# A nanobody against a Streptomyces zinc-finger domain

A helical threonine lay at the centre of this site, where a binder could meet both its hydroxyl and its methyl group. It belonged to a zinc-finger domain-containing protein from Streptomyces, and the binder was a nanobody (VHH). All structures and all effects on binding described here were computed, not measured.

Target sequence: MPCTRYRTAITAHIEGDPLPQGVTEEELVTHLTACPDCTRWSKRLRALREATDDLLRRRRSGAPAKPV

Starting nanobody: QVQLVESGGRLVQTGGSLRLSCAASGDTSGLLSDGWFRQAPGKEREFVAAITVSGGGTYYADSVAGRFTISRDNAKNTVALQMNSLKPEDTAIYYCAALSRSKHGDFLRYWGQGTQVTVSS

Predicted complex (target, then binder):
């Protein structure tokens, strides 16, 4: 059961996109349960996305301000 | 936060049967699936079986397929592993694991403390 297929599905899930053809939500959950490495990967990927989104929000605001 | 408590591990003879149980407590509203892993002396922890909360999907490692059966009681949030035709190579600490989804969409994994299964020849 190749992790690469499910890591694509994890990326889609985090982005709010449809799962890849041939991957059901139940299959994704089963793989994440069976594979701690992919569970860890999903956590790292979400953390990266959140950091990126925060940076983009700061750039779009244009504010050099000191947030409180 | 989910707490997992395994029970049922003991000494059994080759060819025997044993049923393990795992009870989940705490905030189980996000619970997606449960699984069993095992770790034998000198070996890495390996996957044994998984079951989903929503659809009853099951999945087994090749080494136990046809001998072990995972099941779930959704009302009690308990999961069981029925182990038949036990072999000495099934000797290990068996760990219950759970996968849940946080309020923020993260996948979270929880582990129990383990229960020892010993299969004598």
């Amino acid at each position: 059961m190749p992790c690469t297929r499910y890591r694509t599905a994890i990326t889609a899930h985090i982005e709010g996109d449809p799962l890849p053809q041939g991957v059901t939500e139940e299959e994704l959950v089963t793989h994440l349960t069976a594979c701690p490495d992919c569970t860890r990967w999903s956590k790292r990927l979400r953390a990266l996305r959140e950091a990126t989104d925060d940076l983009l929000r700061r750039r779009r605001s244009g504010a050099p301000a000191k947030p409180v | 936060q989910v707490q997992l408590v395994e029970s049922g591990g003991r000494l059994v003879q080759t060819g025997g049967s044993l049923r393990l149980s795992c009870a989940a407590s705490g905030d189980t509203s996000g619970l997606l699936s449960d699984g069993w892993f095992r770790q034998a002396p000198g070996k890495e922890r390996e996957f044994v079986a998984a079951i989903t909360v929503s659809g009853g999907g099951t999945y087994y490692a090749d080494s136990v397929a046809g001998r072990f059966t995972i099941s779930r009681d959704n009302a009690k949030n308990t999961v069981a592993l029925q182990m038949n035709s036990l072999k000495p190579e099934d000797t290990a600490i068996y760990y219950c694991a759970a996968l849940s989804r946080s309020k923020h969409g993260d996948f979270l994994r929880y582990w129990g403390q383990g229960t020892q299964v010993t299969v004598s020849s």

Numbering runs sequentially along each chain, not by an antibody scheme. The central threonine was target Thr33, flanked by the nonpolar Val29, Leu32, Ala34 and Pro36. Target His13, Glu25, Glu26, Arg46 and Glu50 formed a polar rim. Each candidate was made by editing the parent, the best nanobody so far.

## CDR3 and the central helix

The first candidate carried Asp106Trp/Arg109Thr. Asp106 had formed a salt bridge with target Arg46, near the like-charged Glu50. Arg109 had hydrogen-bonded to target Thr39 and the backbone of Leu32 and Thr33, while lying against Thr33 and Pro36. The pair was predicted to weaken binding greatly and was discarded. No reliable pose emerged. Losing the salt bridge or arginine's long-reaching hydrogen bonds could each have been responsible.

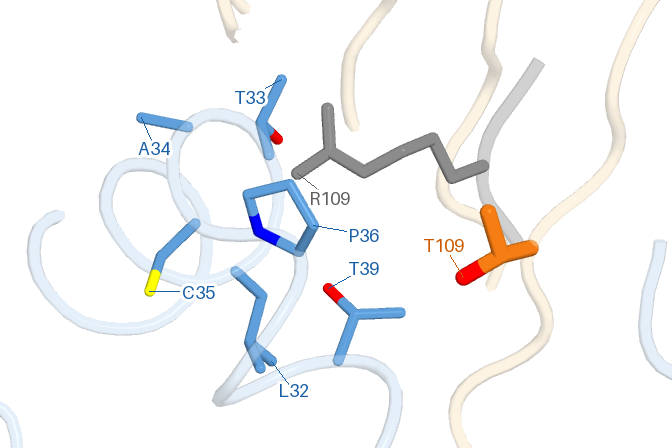
Arg109Thr near target Leu32, Thr33, Pro36 and Thr39, with the old side chain gray, the new one orange and target residues blue. In every panel, a dashed line is a polar contact in that particular model; the text goes by what most predictions agree on, which may be fewer bonds.

Tyr59Trp/Leu99Ile changed a CDR2 ring resting on target Thr30 and a CDR3 leucine touching target Val29 and Leu32. Predicted binding weakened, so the parent stayed. Trp59 still met Thr30, but Ile99 traded Val29 for Thr33. The binder also lost Ser33's packing on target Thr33, Thr52's on Glu26 and Gly105's backbone bond to Arg46. A larger ring or an earlier-branching side chain may have shifted the fit.

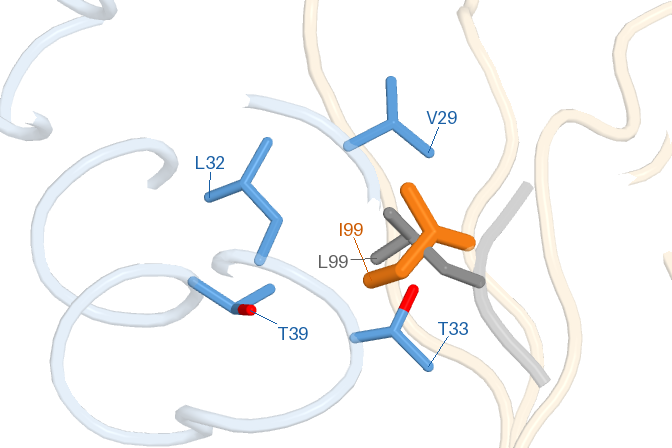
Leu99Ile beside target Val29, Leu32, Thr33 and Thr39.

## Around target Thr30 and His13

In Tyr59Gly/Arg101Ser, the ring on target Thr30 was removed along with an arginine that hydrogen-bonded to target His13 and paired with Glu25. Binding was predicted to stay about the same, and the edits were not kept. Gly59 only grazed Thr30, and Ser101 had no lasting contact. Neither original side chain seemed essential, although opposing effects could have cancelled.

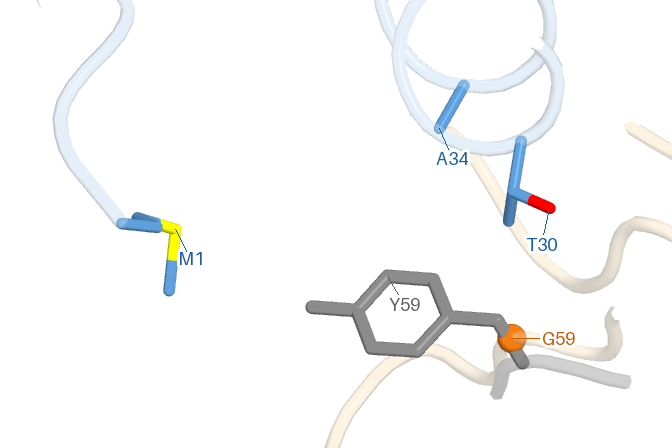
Tyr59Gly with target Met1, Thr30 and Ala34.

Ser33Lys/Tyr59Leu replaced a CDR1 serine that nestled against target Thr33 and hydrogen-bonded to it, plus the tyrosine on target Thr30. A large weakening of binding was predicted, and the candidate was dropped. It could not be placed confidently on the target. A long, charged lysine might have crowded the centre, but its effect was not separated from the leucine's.

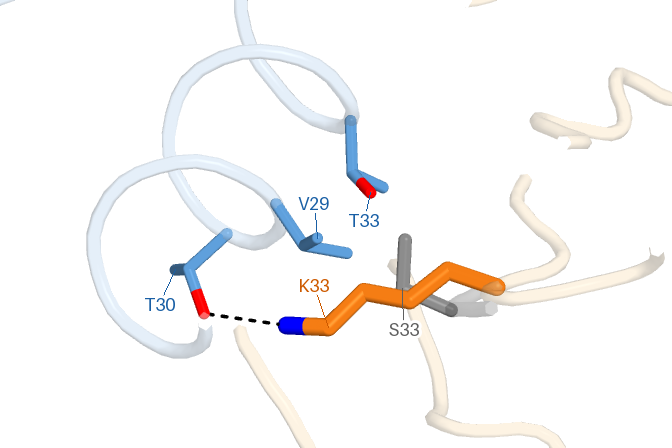
Ser33Lys near target Val29, Thr30 and Thr33.

Arg101Glu reversed the charge of the residue touching target His13 and Glu25. This edit was predicted to strengthen binding and entered the parent. Glu101 kept a hydrogen bond to His13, which can donate to a carboxylate, but lost the salt bridge with Glu25. The contacts alone did not explain the gain.

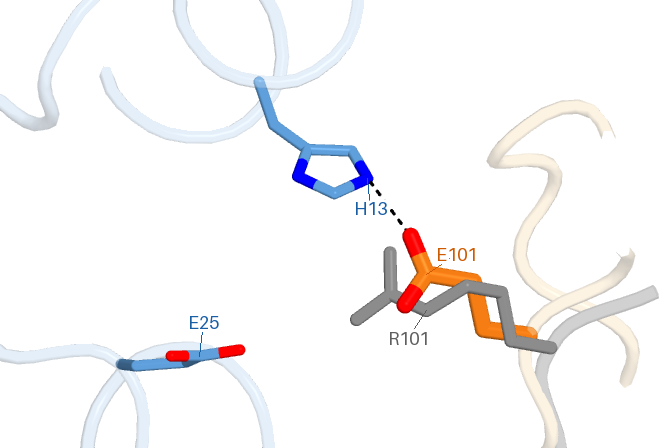
Arg101Glu beside target His13 and Glu25.

## The polar rim

Ser54Ala/His104Arg combined a CDR2 position without steady target contact and a CDR3 histidine whose backbone bonded to target Arg46. Together they were predicted to strengthen binding, and both were carried forward. Ala54 stayed clear of the target, while Arg104 formed a salt bridge with target Glu50. That charge pair was a plausible source of the gain, though neither edit was tested alone.

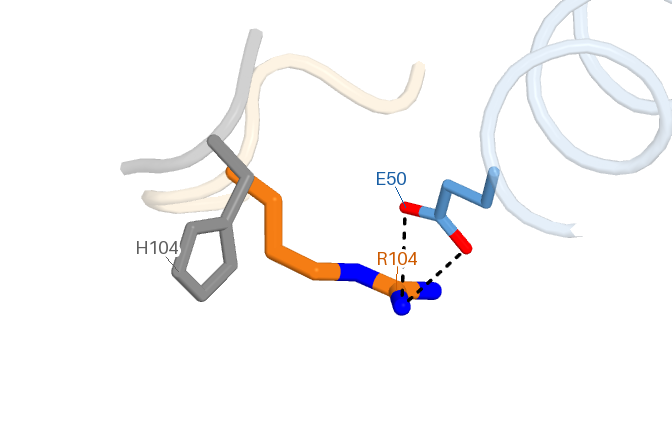
His104Arg with target Glu50.

Gly105Trp put a large ring on a residue that had bonded to target Arg46 through its backbone. The prediction was much weaker binding, and glycine stayed. Trp105 hydrogen-bonded to target His13 and lay against His13, Glu25 and Leu28. However, binder Glu101 lost His13, Asp106 lost its salt bridge with Arg46, and Arg104 switched from Glu50 to Glu25. The ring apparently made its contacts by rearranging the loop at its neighbours' expense.

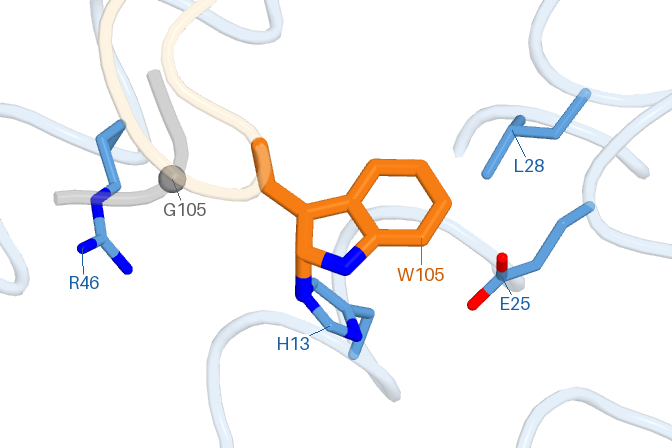
Gly105Trp among target His13, Glu25, Leu28 and Arg46.

Gly55Tyr enlarged a CDR2 residue that had only brushed target Glu26. Predicted binding was essentially unchanged, and the parent was retained. Tyr55 rested on Glu26 and hydrogen-bonded to target Glu25. At this edge, the new bond may simply have replaced one with water.

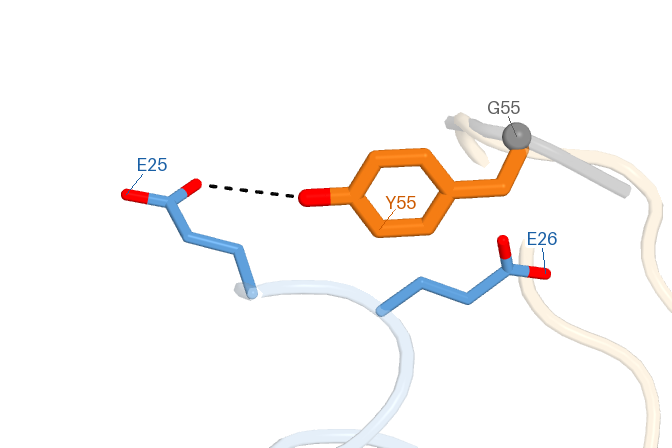
Gly55Tyr beside target Glu25 and Glu26.

## Target Leu32 and the flanking loops

Phe107Ser removed the CDR3 ring that sat against target His13 and Leu32. It was predicted to weaken binding severely and was rejected. No dependable pose was found. Serine was probably too small and polar to cover the surface that the ring had buried.

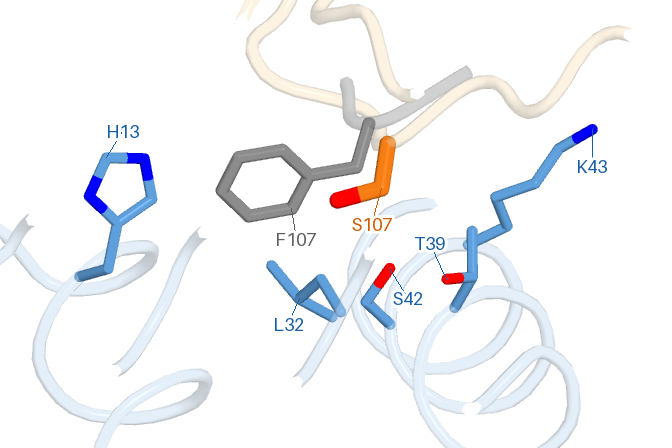
Phe107Ser laid onto the parent's pose, near target His13, Leu32, Thr39, Ser42 and Lys43.

Thr52Leu/Gly105Asp altered a CDR2 threonine that touched and hydrogen-bonded to target Glu26, and the glycine whose backbone bonded to target Arg46. Binding was predicted to weaken, and neither edit was kept. Leu52 still touched Glu26 but had no hydroxyl to offer it. Asp105 retained the backbone bond without gaining a salt bridge. Either the lost hydroxyl or the loss of glycine's flexibility could have mattered.

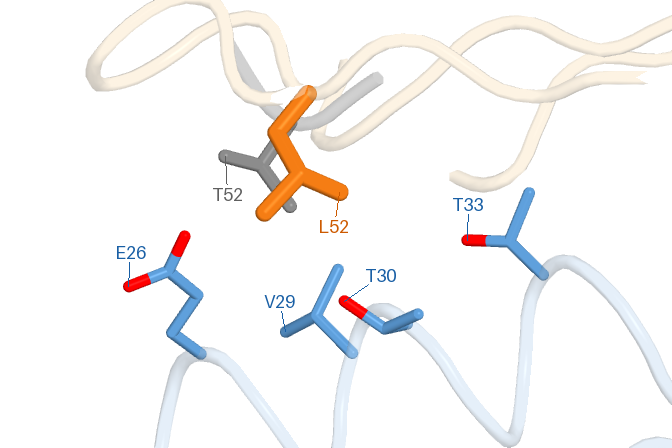
Thr52Leu near target Glu26, Val29, Thr30 and Thr33.

Arg109Ser shortened the side chain that reached target Leu32, Thr33, Pro36 and Thr39. The edit was predicted to weaken binding, so arginine remained. Ser109 made only a faint contact with Thr39. This isolated change suggested that arginine's length and guanidinium group were useful for reaching the backbone carbonyls at the helix end.

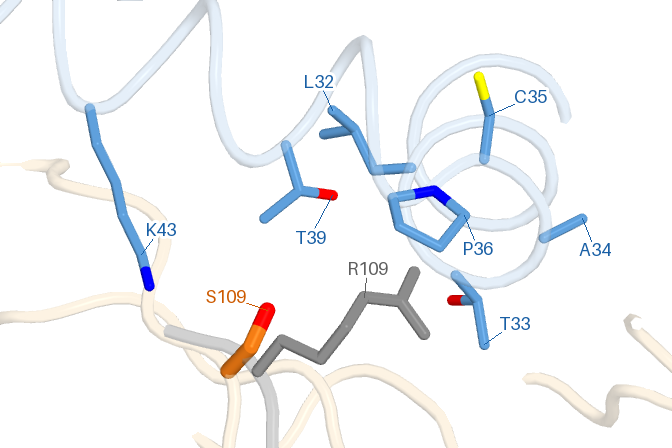
Arg109Ser with target Leu32, Thr33, Pro36 and Thr39.

Asp34Asn/Phe107Tyr neutralised a CDR1 residue that skimmed target Thr33 and added a hydroxyl to the ring on target His13 and Leu32. Stronger binding was predicted, and this candidate became the parent. Both residues kept their earlier contacts, and binder Gly105 gained a backbone hydrogen bond to His13. The loop may have settled more favourably, or removing a charge near the interface may have helped; the two edits shared the credit.

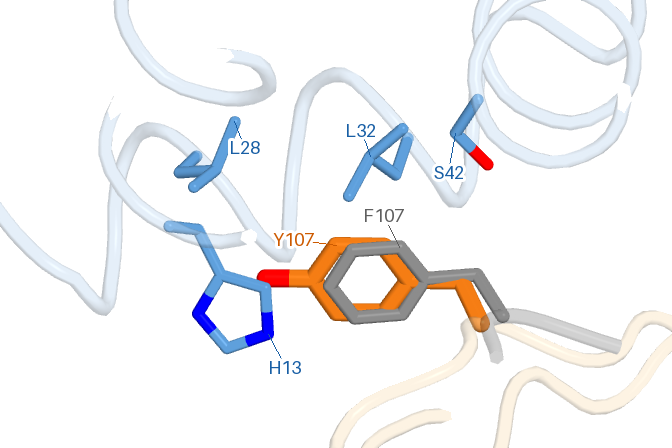
Phe107Tyr among target His13, Leu28, Leu32 and Ser42.

## Target Glu26 and Thr33

Gly57Ser added a hydroxyl where the CDR2 backbone had bonded to target Glu26. It made little difference to predicted binding and was not adopted. Ser57 hydrogen-bonded to Glu26, as did the backbone of binder Gly55, and Thr52 now touched target Val29. The glutamate seemed to be served about equally well by either arrangement of donors.

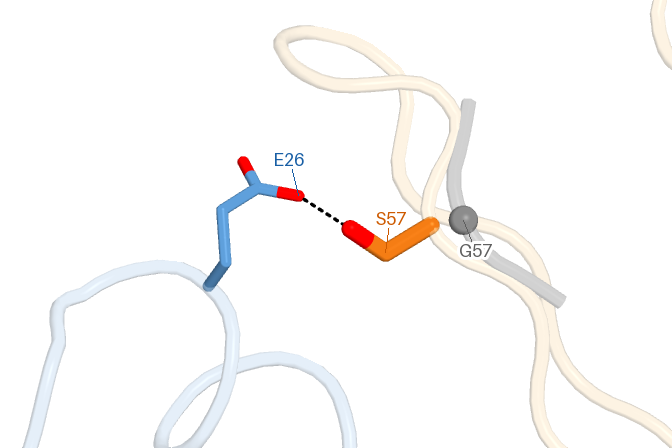
Gly57Ser beside target Glu26.

Leu108Glu/Arg109Leu changed a leucine without steady target contact and the arginine spanning target Leu32, Thr33, Pro36 and Thr39. The combination was predicted to weaken binding sharply and was set aside. Its position on the target was unresolved. Leucine could not supply arginine's side-chain hydrogen bonds, although the new negative charge next door might also have contributed.

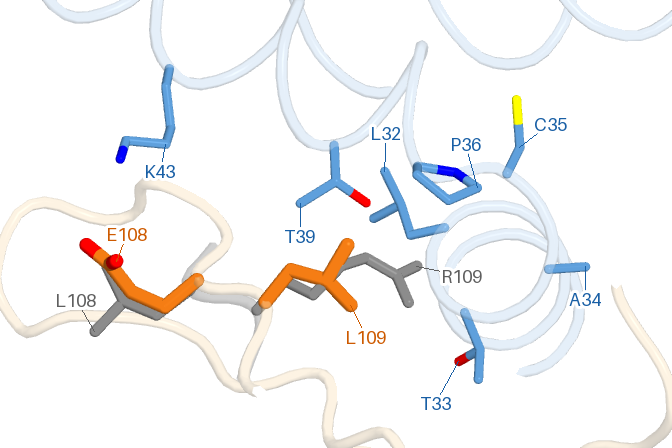
Leu108Glu/Arg109Leu laid onto the parent's pose, near target Leu32, Thr33, Pro36 and Thr39.

Asn34Lys/Glu101Arg placed positive charges at a position grazing target Thr33 and another hydrogen-bonding to target His13. Predicted binding weakened greatly, and the parent stood. Lys34 had no stable contact, and Arg101 paired with target Glu25 in place of His13. Binder Tyr59 gained a bond to target Glu26, but Gly57 lost its own, and Ala50 left target Thr33. Undoing the earlier gain at 101 probably accounted for part of the decline, and lysine may have disturbed the centre.

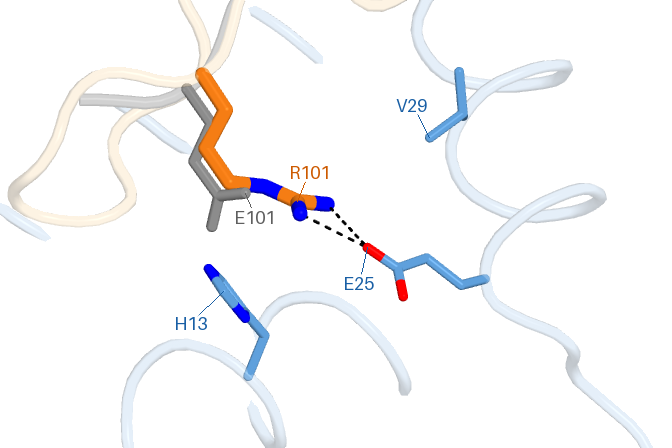
Glu101Arg near target His13, Glu25 and Val29.

Ser33Gly stripped away the side chain that touched and hydrogen-bonded to target Thr33. Binding was predicted to remain much the same, and serine was kept. Gly33 scarcely reached Thr33, and binder Arg109 stopped packing against it. Meanwhile, binder Leu99 moved against Thr33, and Thr52 against target Val29 and Thr30. This repacking may have compensated for the missing hydroxyl.

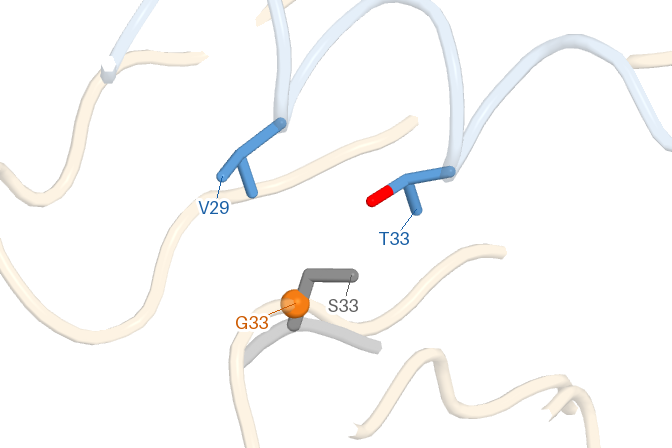
Ser33Gly beside target Val29 and Thr33.

## The whole interface

The best design carried Asp34Asn/Ser54Ala/Arg101Glu/His104Arg/Phe107Tyr. It was predicted to bind far more strongly than the starting nanobody, with moderate confidence in the modelled interface.

Final nanobody: QVQLVESGGRLVQTGGSLRLSCAASGDTSGLLSNGWFRQAPGKEREFVAAITVAGGGTYYADSVAGRFTISRDNAKNTVALQMNSLKPEDTAIYYCAALSESKRGDYLRYWGQGTQVTVSS

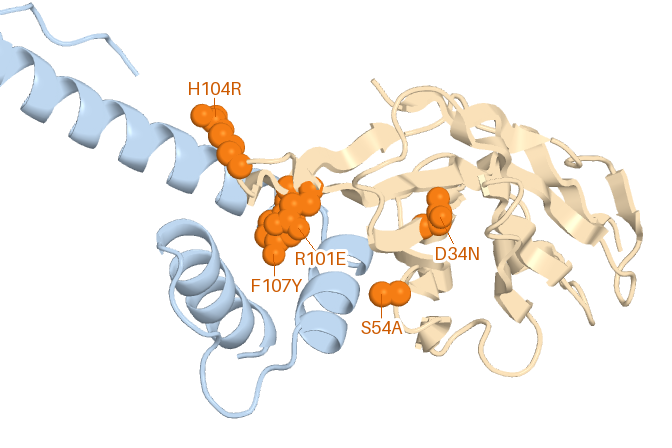
The final complex, with the target pale blue, the binder pale orange and the side chains that differ from the start as orange spheres.

The predictions favoured an aromatic ring at binder position 107, against target His13 and Leu32, and arginine at 109, reaching target Thr39 and the helix backbone. Binder Leu32 and Leu99 covered target Val29 and Leu32, while framework Phe37, Phe47 and Trp111 covered the Ala34 and Pro36 patch, though of these only position 99 was varied.

Around the rim, the favoured design offered Glu101 to target His13, Arg104 to Glu50, Asp106 to Arg46 and the Thr52 hydroxyl to Glu26. It kept glycine at 105, a small residue at 33 and neutral asparagine at 34. Positions 55 and 57 tolerated the larger residues tried, without predicted benefit.

The predictions argued most clearly against shrinking 107 or 109 and against a bulky residue at 105. Lysine at 33 or 34 was also suspect, though it was only tried alongside other edits.